Engineer: The target is a DUF6894 domain-containing protein from Alphaproteobacteria: MNRFYFHIVDGQFVRDEEGQEFPGLEEAKAEAIAAARSIMREAIWAGRLPLNEGIQITDGNGTVLMTVPFRDAITIEE

The starting binder is a nanobody: QWQLVESGGGLVQAGGSLRLSCTASGFTVSDNPVGWYRQTAGNEREWVAWISAPGDLDYADSVKGRFTISRDNAKNTVYLQMNSLKPEDTAVYYCAALVFNPDTFTLRRYWGQGTPVTVSS

Co-folded model of the target and the binder:
Amino acid sequence: MNRFYFHIVDGQFVRDEEGQEFPGLEEAKAEAIAAARSIMREAIWAGRLPLNEGIQITDGNGTVLMTVPFRDAITIEE
Amino acid sequence: QWQLVESGGGLVQAGGSLRLSCTASGFTVSDNPVGWYRQTAGNEREWVAWISAPGDLDYADSVKGRFTISRDNAKNTVYLQMNSLKPEDTAVYYCAALVFNPDTFTLRRYWGQGTPVTVSS
Repeated sequence: MNRFYFHIVDGQFVRDEEGQEFPGLEEAKAEAIAAARSIMREAIWAGRLPLNEGIQITDGNGTVLMTVPFRDAITIEE
Repeated sequence: QWQLVESGGGLVQAGGSLRLSCTASGFTVSDNPVGWYRQTAGNEREWVAWISAPGDLDYADSVKGRFTISRDNAKNTVYLQMNSLKPEDTAVYYCAALVFNPDTFTLRRYWGQGTPVTVSS
């Protein structure tokens, strides 16, 4: 189990000071996708679509492990 | 089949008023954000006004104080009351909705056919 931190970036910056433990980065990525979707559901309800923002996953030293863009967590059909 | 149908456009003198209607079928206007855009020849569609699912309102600066968006949930209809019209308000007005499917996490934008508004001097 390792502690991962989930920051909102590329728009409003919101730092995750608490973190959450997962067995590995694959599980942390799944959580980041769920978080991005939760944020987007609320934004869509309000009439906004913040596709340029994302969730940045770091370790406890602040090392950036990956970034999950909001645009990758939603399907847009035209 | 999800559809938006606009009505209420026409010819009006500057300083006059028009009320546009947008009636939805296949989805509910109170569950989805709905708004108005307008387009002049050779230009991209310009956002005008928006009503969110919970009912929060927002307007483009060029229409604030003159236009009012509202919703009648019983008729599944969104309105745009346009007052103090100016020649620069001349455009084709389009209704649009963002319809979200949470099961597939898929967003689709729907457009109406447009309703022309001409404001003469």

Where is the site?

Analyst: It spans a helical stretch of the target, including Arg37, Arg41, Ile44 and Trp45, the loop after it, and a strand from Thr75 to Glu77. Numbering is sequential along each chain, not by an antibody scheme. All structures and binding outcomes here are computed, not measured. The starting nanobody has no reliable placement on the target.

Engineer: What does p.Arg109Tyr in CDR3 do?

Analyst: It is expected to enhance affinity and becomes the baseline. The binder now takes a defined pose, with a main-chain hydrogen bond between Tyr109 and target Glu77. That bond uses no side-chain atoms, so it does not explain the preference for tyrosine.

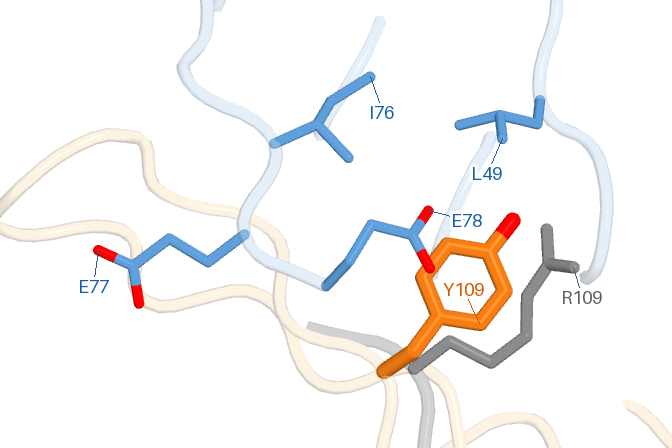
The change p.Arg109Tyr, with the old side chain gray, the new one orange, and target Leu49, Ile76, Glu77 and Glu78 blue. In every panel, a dashed line is a polar contact in that particular model; the description keeps to bonds found in a majority of the models.

Engineer: And p.Ala53Trp in CDR2?

Analyst: Predicted affinity falls, so alanine stays. Tryptophan still rests against target Trp45 but loses alanine's backbone hydrogen bond to it. Binder Pro33, Pro54 and Phe100 also lose helix contacts, although Phe105 gains target Ile74. The bulky ring probably displaces the binder.

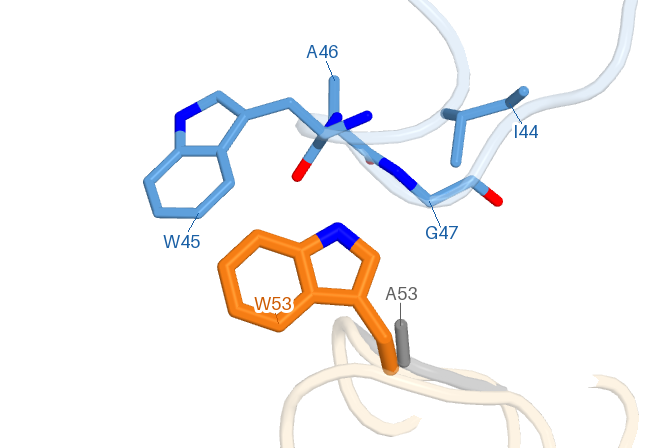
The change p.Ala53Trp near target Ile44 to Gly47, with the old binder laid onto the new pose.

Engineer: What about p.Leu98Ser in CDR3?

Analyst: That is expected to reduce affinity and is not kept. Both residues only graze target Ile44, but binder Pro33 shifts from Ile44 to target Trp45 and Gly47. Leucine may support the local hydrophobic packing better than a small polar residue.

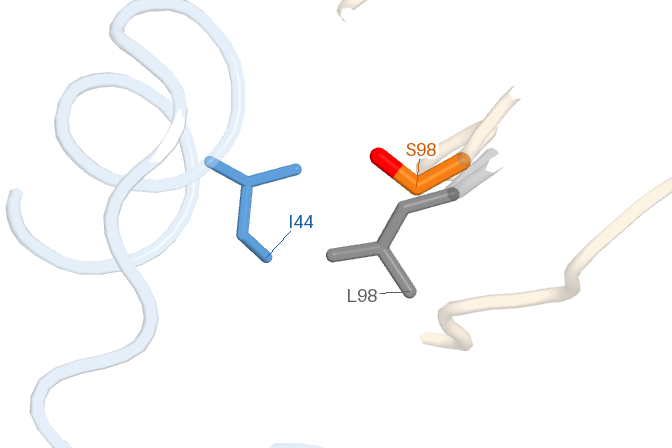
The change p.Leu98Ser beside target Ile44.

Engineer: How does p.Phe105Leu in CDR3 fare?

Analyst: A large drop in affinity is predicted, and the baseline stands. Phe105 lies against target Arg37 and forms a backbone hydrogen bond with Thr75 on the target strand. With leucine, no dependable pose emerges, leaving the cause unclear.

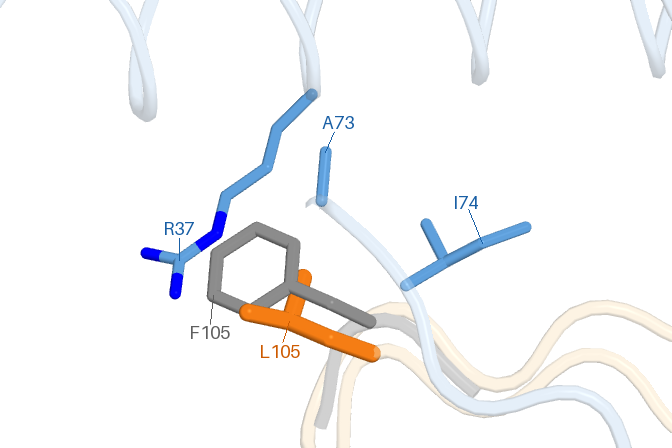
The change p.Phe105Leu near target Arg37, Ala73 and Ile74.

Engineer: Suppose p.Asp31Ile in CDR1 comes with p.Ser52Trp in CDR2.

Analyst: The pair is expected to reduce affinity sharply, and neither carries forward. In the baseline, Asp31 brushes target Trp45 and Ser52 sits against target Ala46. The variant cannot be placed reliably. Tryptophan may crowd the end of the helix, but the two effects cannot be separated.

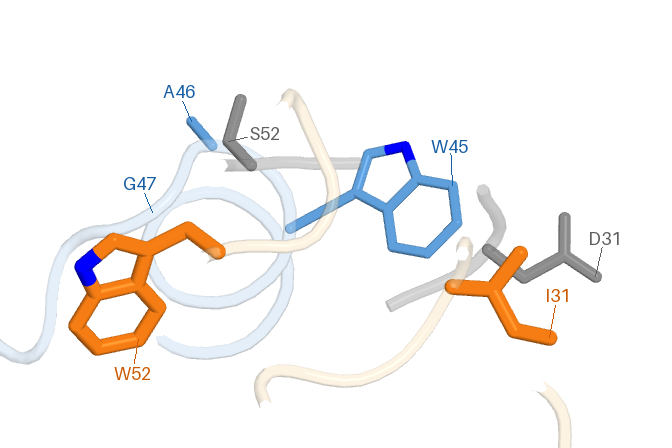
The changes p.Ser52Trp and p.Asp31Ile near target Trp45, Ala46 and Gly47.

Engineer: What happens with p.Tyr109Ile in CDR3?

Analyst: Predicted affinity rises, making this the baseline. Isoleucine keeps the backbone bond to target Glu77 and adds contact with Glu78. Binder Arg108 gains a salt bridge to Glu77, and binder Trp111 a hydrogen bond to Glu78. These gains around the strand seem to outweigh losses at the helix, including the bond from binder Ala53 to target Trp45.

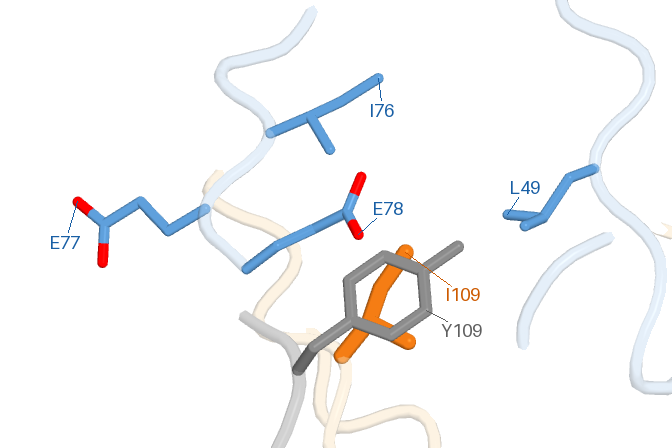
The change p.Tyr109Ile near target Leu49, Ile76, Glu77 and Glu78.

Engineer: And p.Phe100Tyr with p.Ile109Leu, both in CDR3?

Analyst: Together they are expected to reduce affinity, so the baseline holds. Like phenylalanine, Tyr100 touches target Arg41, Ile44 and Ile74. Leu109, however, loses isoleucine's hold on target Glu77 and Glu78, and binder Trp111 loses its hydrogen bond. Beta-branched isoleucine may suit an extended backbone better, though the added hydroxyl at 100 could also matter.

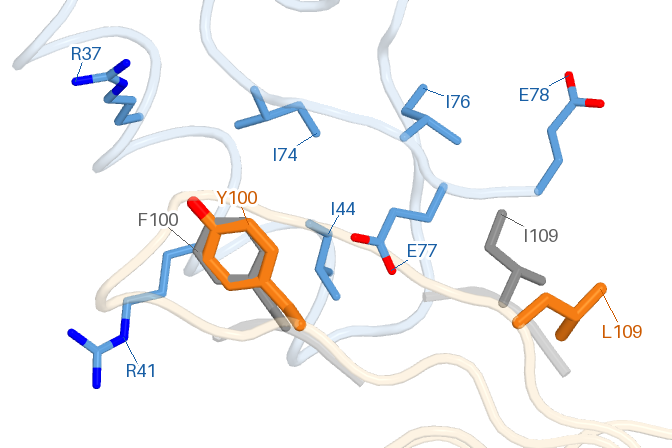
The changes p.Phe100Tyr and p.Ile109Leu near target Arg41, Ile44, Ile74, Glu77 and Glu78.

Engineer: What about p.Pro33Asn in CDR1 with p.Phe105Gly and p.Leu107Tyr in CDR3?

Analyst: Modelled affinity falls steeply, and all three are dropped. In the baseline, Pro33 meets target Trp45, Phe105 meets target Arg37, and Leu107 touches target Ile44 while its backbone pairs with Thr75 and Glu77. The variant has no settled pose. Tyrosine might fit poorly between helix and strand, but no single change can be blamed.

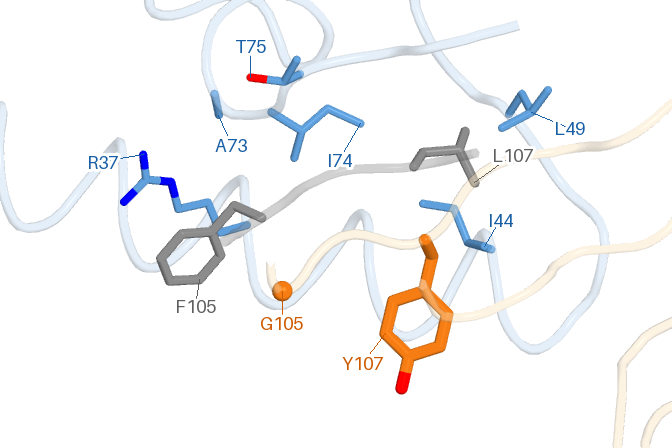
The changes p.Leu107Tyr and p.Phe105Gly near target Arg37, Ile44, Leu49 and Thr75, with the variant laid onto the earlier pose.

Engineer: How about p.Ala53Arg and p.Asp58Gln in CDR2, plus p.Leu107Ile in CDR3?

Analyst: This variant is expected to reduce affinity greatly and is set aside. It has no trustworthy placement. The changes put a long charged residue where alanine meets target Trp45, remove the charge that pairs with target Arg48, and move a side-chain branch at a position bonded to the target strand. Any of these could contribute.

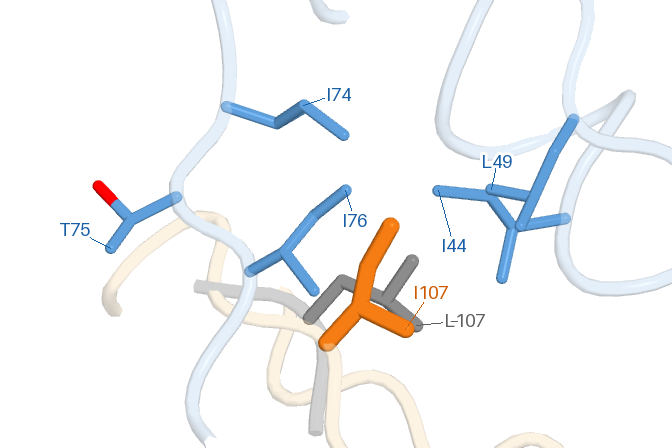
The change p.Leu107Ile near target Ile44, Leu49 and Ile74 to Ile76.

Engineer: What does p.Ala53Gly in CDR2 do?

Analyst: Predicted affinity is essentially unchanged, and the baseline keeps alanine. Glycine gives up steady contact with target Trp45, suggesting that alanine's methyl group contributes little.

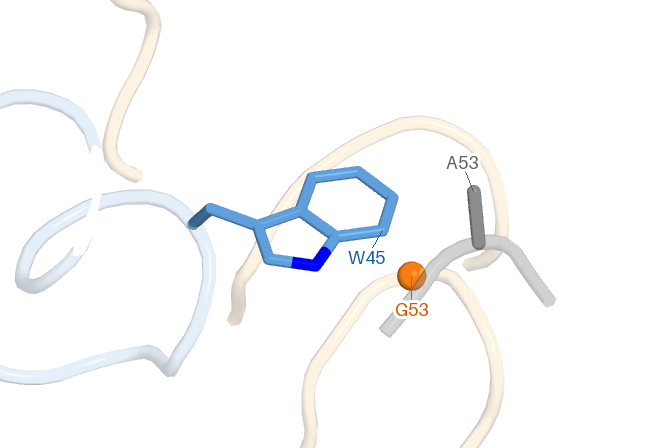
The change p.Ala53Gly beside target Trp45.

Engineer: And p.Pro33Tyr, p.Ala53Gly and p.Ile109Arg, one in each CDR?

Analyst: The combination is expected to reduce affinity and is not adopted. Tyr33 trades target Trp45 for hydrogen bonds to the target backbone at Gly47 and Arg48, while Arg109 adds a salt bridge to target Glu78. But binder Trp50, Gly53 and Leu98 lose packing, and Phe105 loses its backbone bond to target Thr75. The new polar contacts apparently do not make up for that.

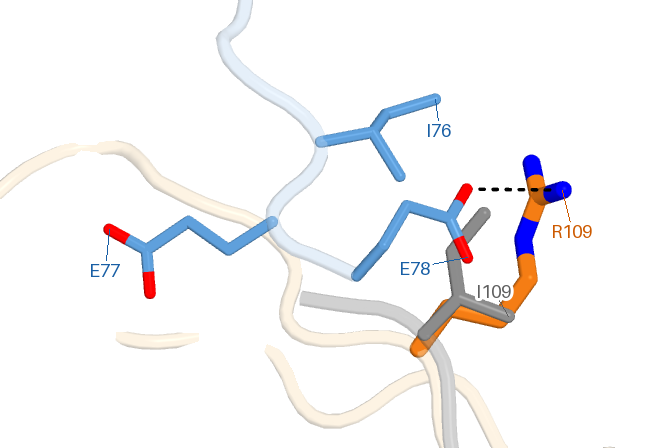
The change p.Ile109Arg near target Ile76, Glu77 and Glu78, with the old binder laid onto the new pose.

Engineer: What about p.Ala53Gly in CDR2 with p.Phe105Gly and p.Ile109Thr in CDR3?

Analyst: These are expected to enhance affinity, and all three enter the baseline. Gly53 forms a backbone bond with target Trp45, and binder Ser30 also bonds to that residue. Gly105 gives up the ring's contact with target Arg37 but keeps the Thr75 bond. Thr109 loses the bond to target Glu77 and only skims Glu78.

Glycine's flexibility may help the loops settle, although no change earns the credit alone. A ring at 105 is evidently dispensable here, so its absence is not a sufficient explanation for the leucine result.

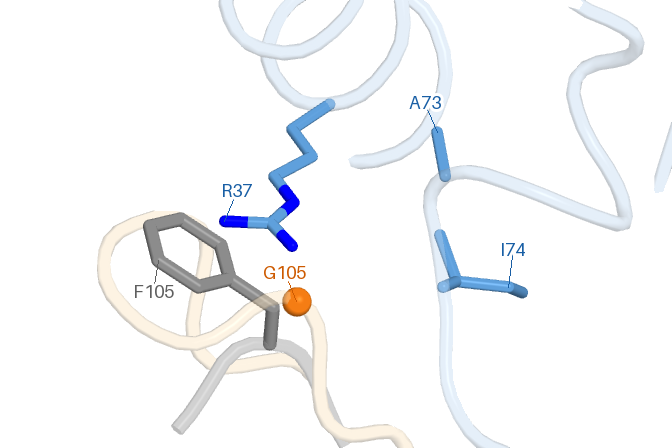
The change p.Phe105Gly near target Arg37, Ala73 and Ile74.

Engineer: How does p.Pro54Tyr in CDR2 fare?

Analyst: Much weaker binding is predicted, so proline stays. Tyrosine retains the contacts with target Trp45 and Ala46 and adds a hydrogen bond to Glu42, so the contacts do not explain the loss. Proline's constrained backbone may help shape the loop.

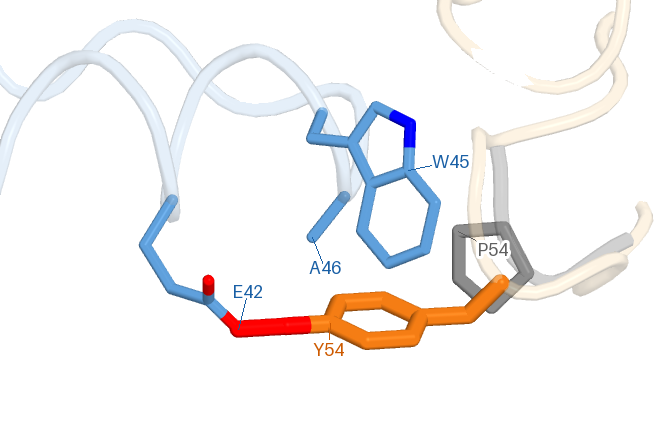
The change p.Pro54Tyr near target Glu42, Trp45 and Ala46.

Engineer: And p.Pro102Glu with p.Thr106Ile in CDR3?

Analyst: The pair is expected to enhance affinity and joins the baseline. Where proline simply touches target Arg41, glutamate forms a salt bridge with it and also reaches Arg37 and Ser38. Ile106 rests against target Glu77, as threonine does. Binder Asp103 gains a backbone hydrogen bond to target Arg37, and binder Arg108 a salt bridge to Glu77. An acid plausibly suits this basic patch, but isoleucine may contribute too.

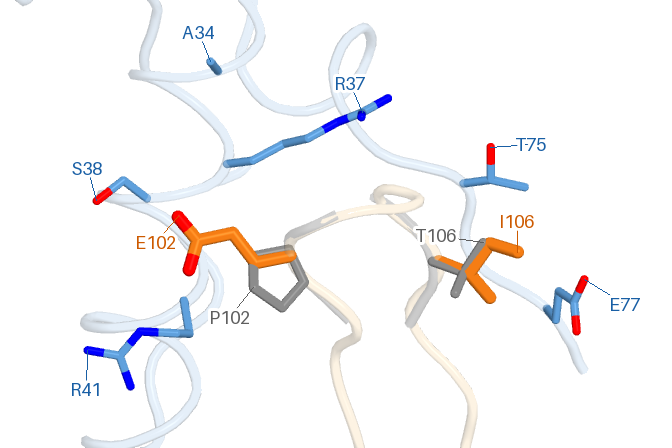
The changes p.Pro102Glu and p.Thr106Ile near target Arg37, Ser38, Arg41, Thr75 and Glu77.

Engineer: What happens with p.Pro33Phe in CDR1?

Analyst: Expected affinity stays about level, and the baseline is retained. Proline's contact with target Ile44 gives way to phenylalanine's with Gly47, apparently an even trade.

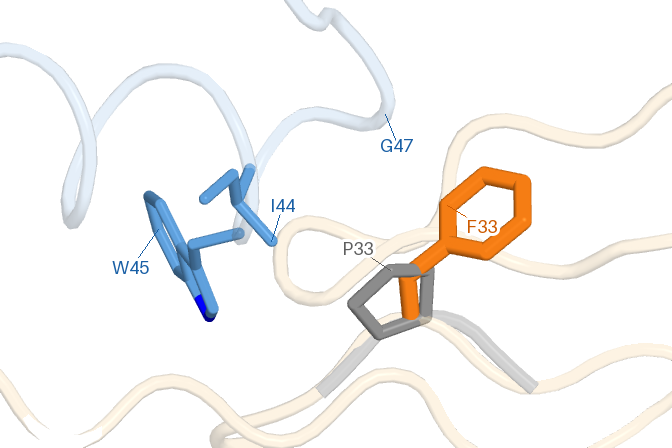
The change p.Pro33Phe near target Ile44, Trp45 and Gly47.

Engineer: What about p.Asp31Glu in CDR1?

Analyst: It makes little difference to predicted affinity, so aspartate remains. Both acids only brush target Trp45, and the extra length finds no new partner.

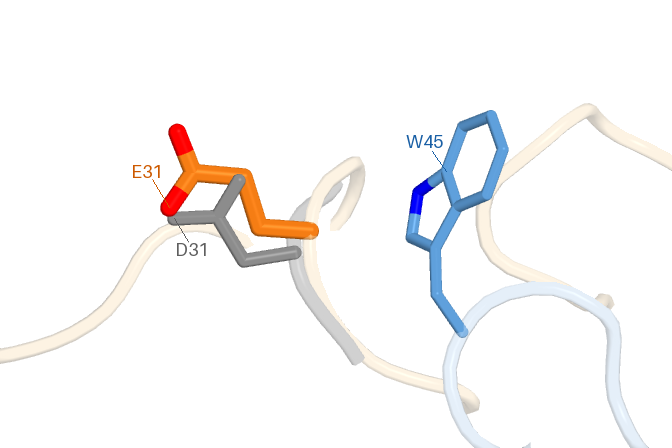
The change p.Asp31Glu beside target Trp45.

Engineer: And p.Leu98Ile in CDR3?

Analyst: Affinity is expected to be similar, and leucine stays. Isoleucine touches target Ile44 more lightly. Taken with the serine result, this suggests that hydrophobic character matters more here than exact shape.

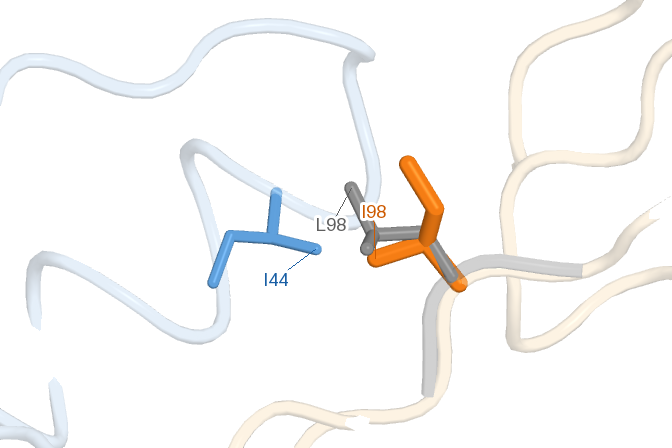
The change p.Leu98Ile beside target Ile44.

Engineer: Which design is best overall?

Analyst: The one carrying p.Ala53Gly, p.Pro102Glu, p.Phe105Gly, p.Thr106Ile and p.Arg109Thr relative to the start. It has a confidently modelled interface and is expected to bind far better than the starting nanobody: QWQLVESGGGLVQAGGSLRLSCTASGFTVSDNPVGWYRQTAGNEREWVAWISGPGDLDYADSVKGRFTISRDNAKNTVYLQMNSLKPEDTAVYYCAALVFNEDTGILRTYWGQGTPVTVSS

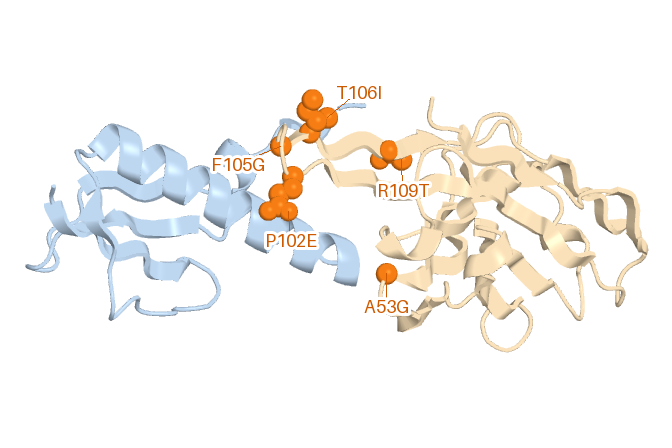
The whole final complex, with the target pale blue, the binder pale orange and side chains that differ from the start as orange spheres.

Engineer: What does this target want from a binder?

Analyst: The predictions favor a CDR3 that pairs its backbone with target Thr75 and Glu77, here through Gly105 and Leu107. Hydrophobic binder residues cover the surface between helix and strand: Leu98, Phe100 and Leu107 all meet target Ile44, with Phe100 extending to target Met40 and Ile74, and Leu107 to target Leu49 and Ile76. Complementary charges flank them, binder Glu102 facing target Arg41 and binder Arg108 facing target Glu77.

Around target Trp45 and Ala46, the predictions favor a compact CDR2, with serine at 52, glycine or alanine at 53 and proline at 54. Binder positions 31 and 33 allow some variation, and the best designs have a beta-branched residue at 109.

They disfavor bulky rings at 53 or 54, serine at 98 and leucine at 105. Replacing Ser52 or Leu107 also looks risky, though that evidence comes only from combined changes. An added hydrogen bond or salt bridge does not by itself ensure better predicted affinity.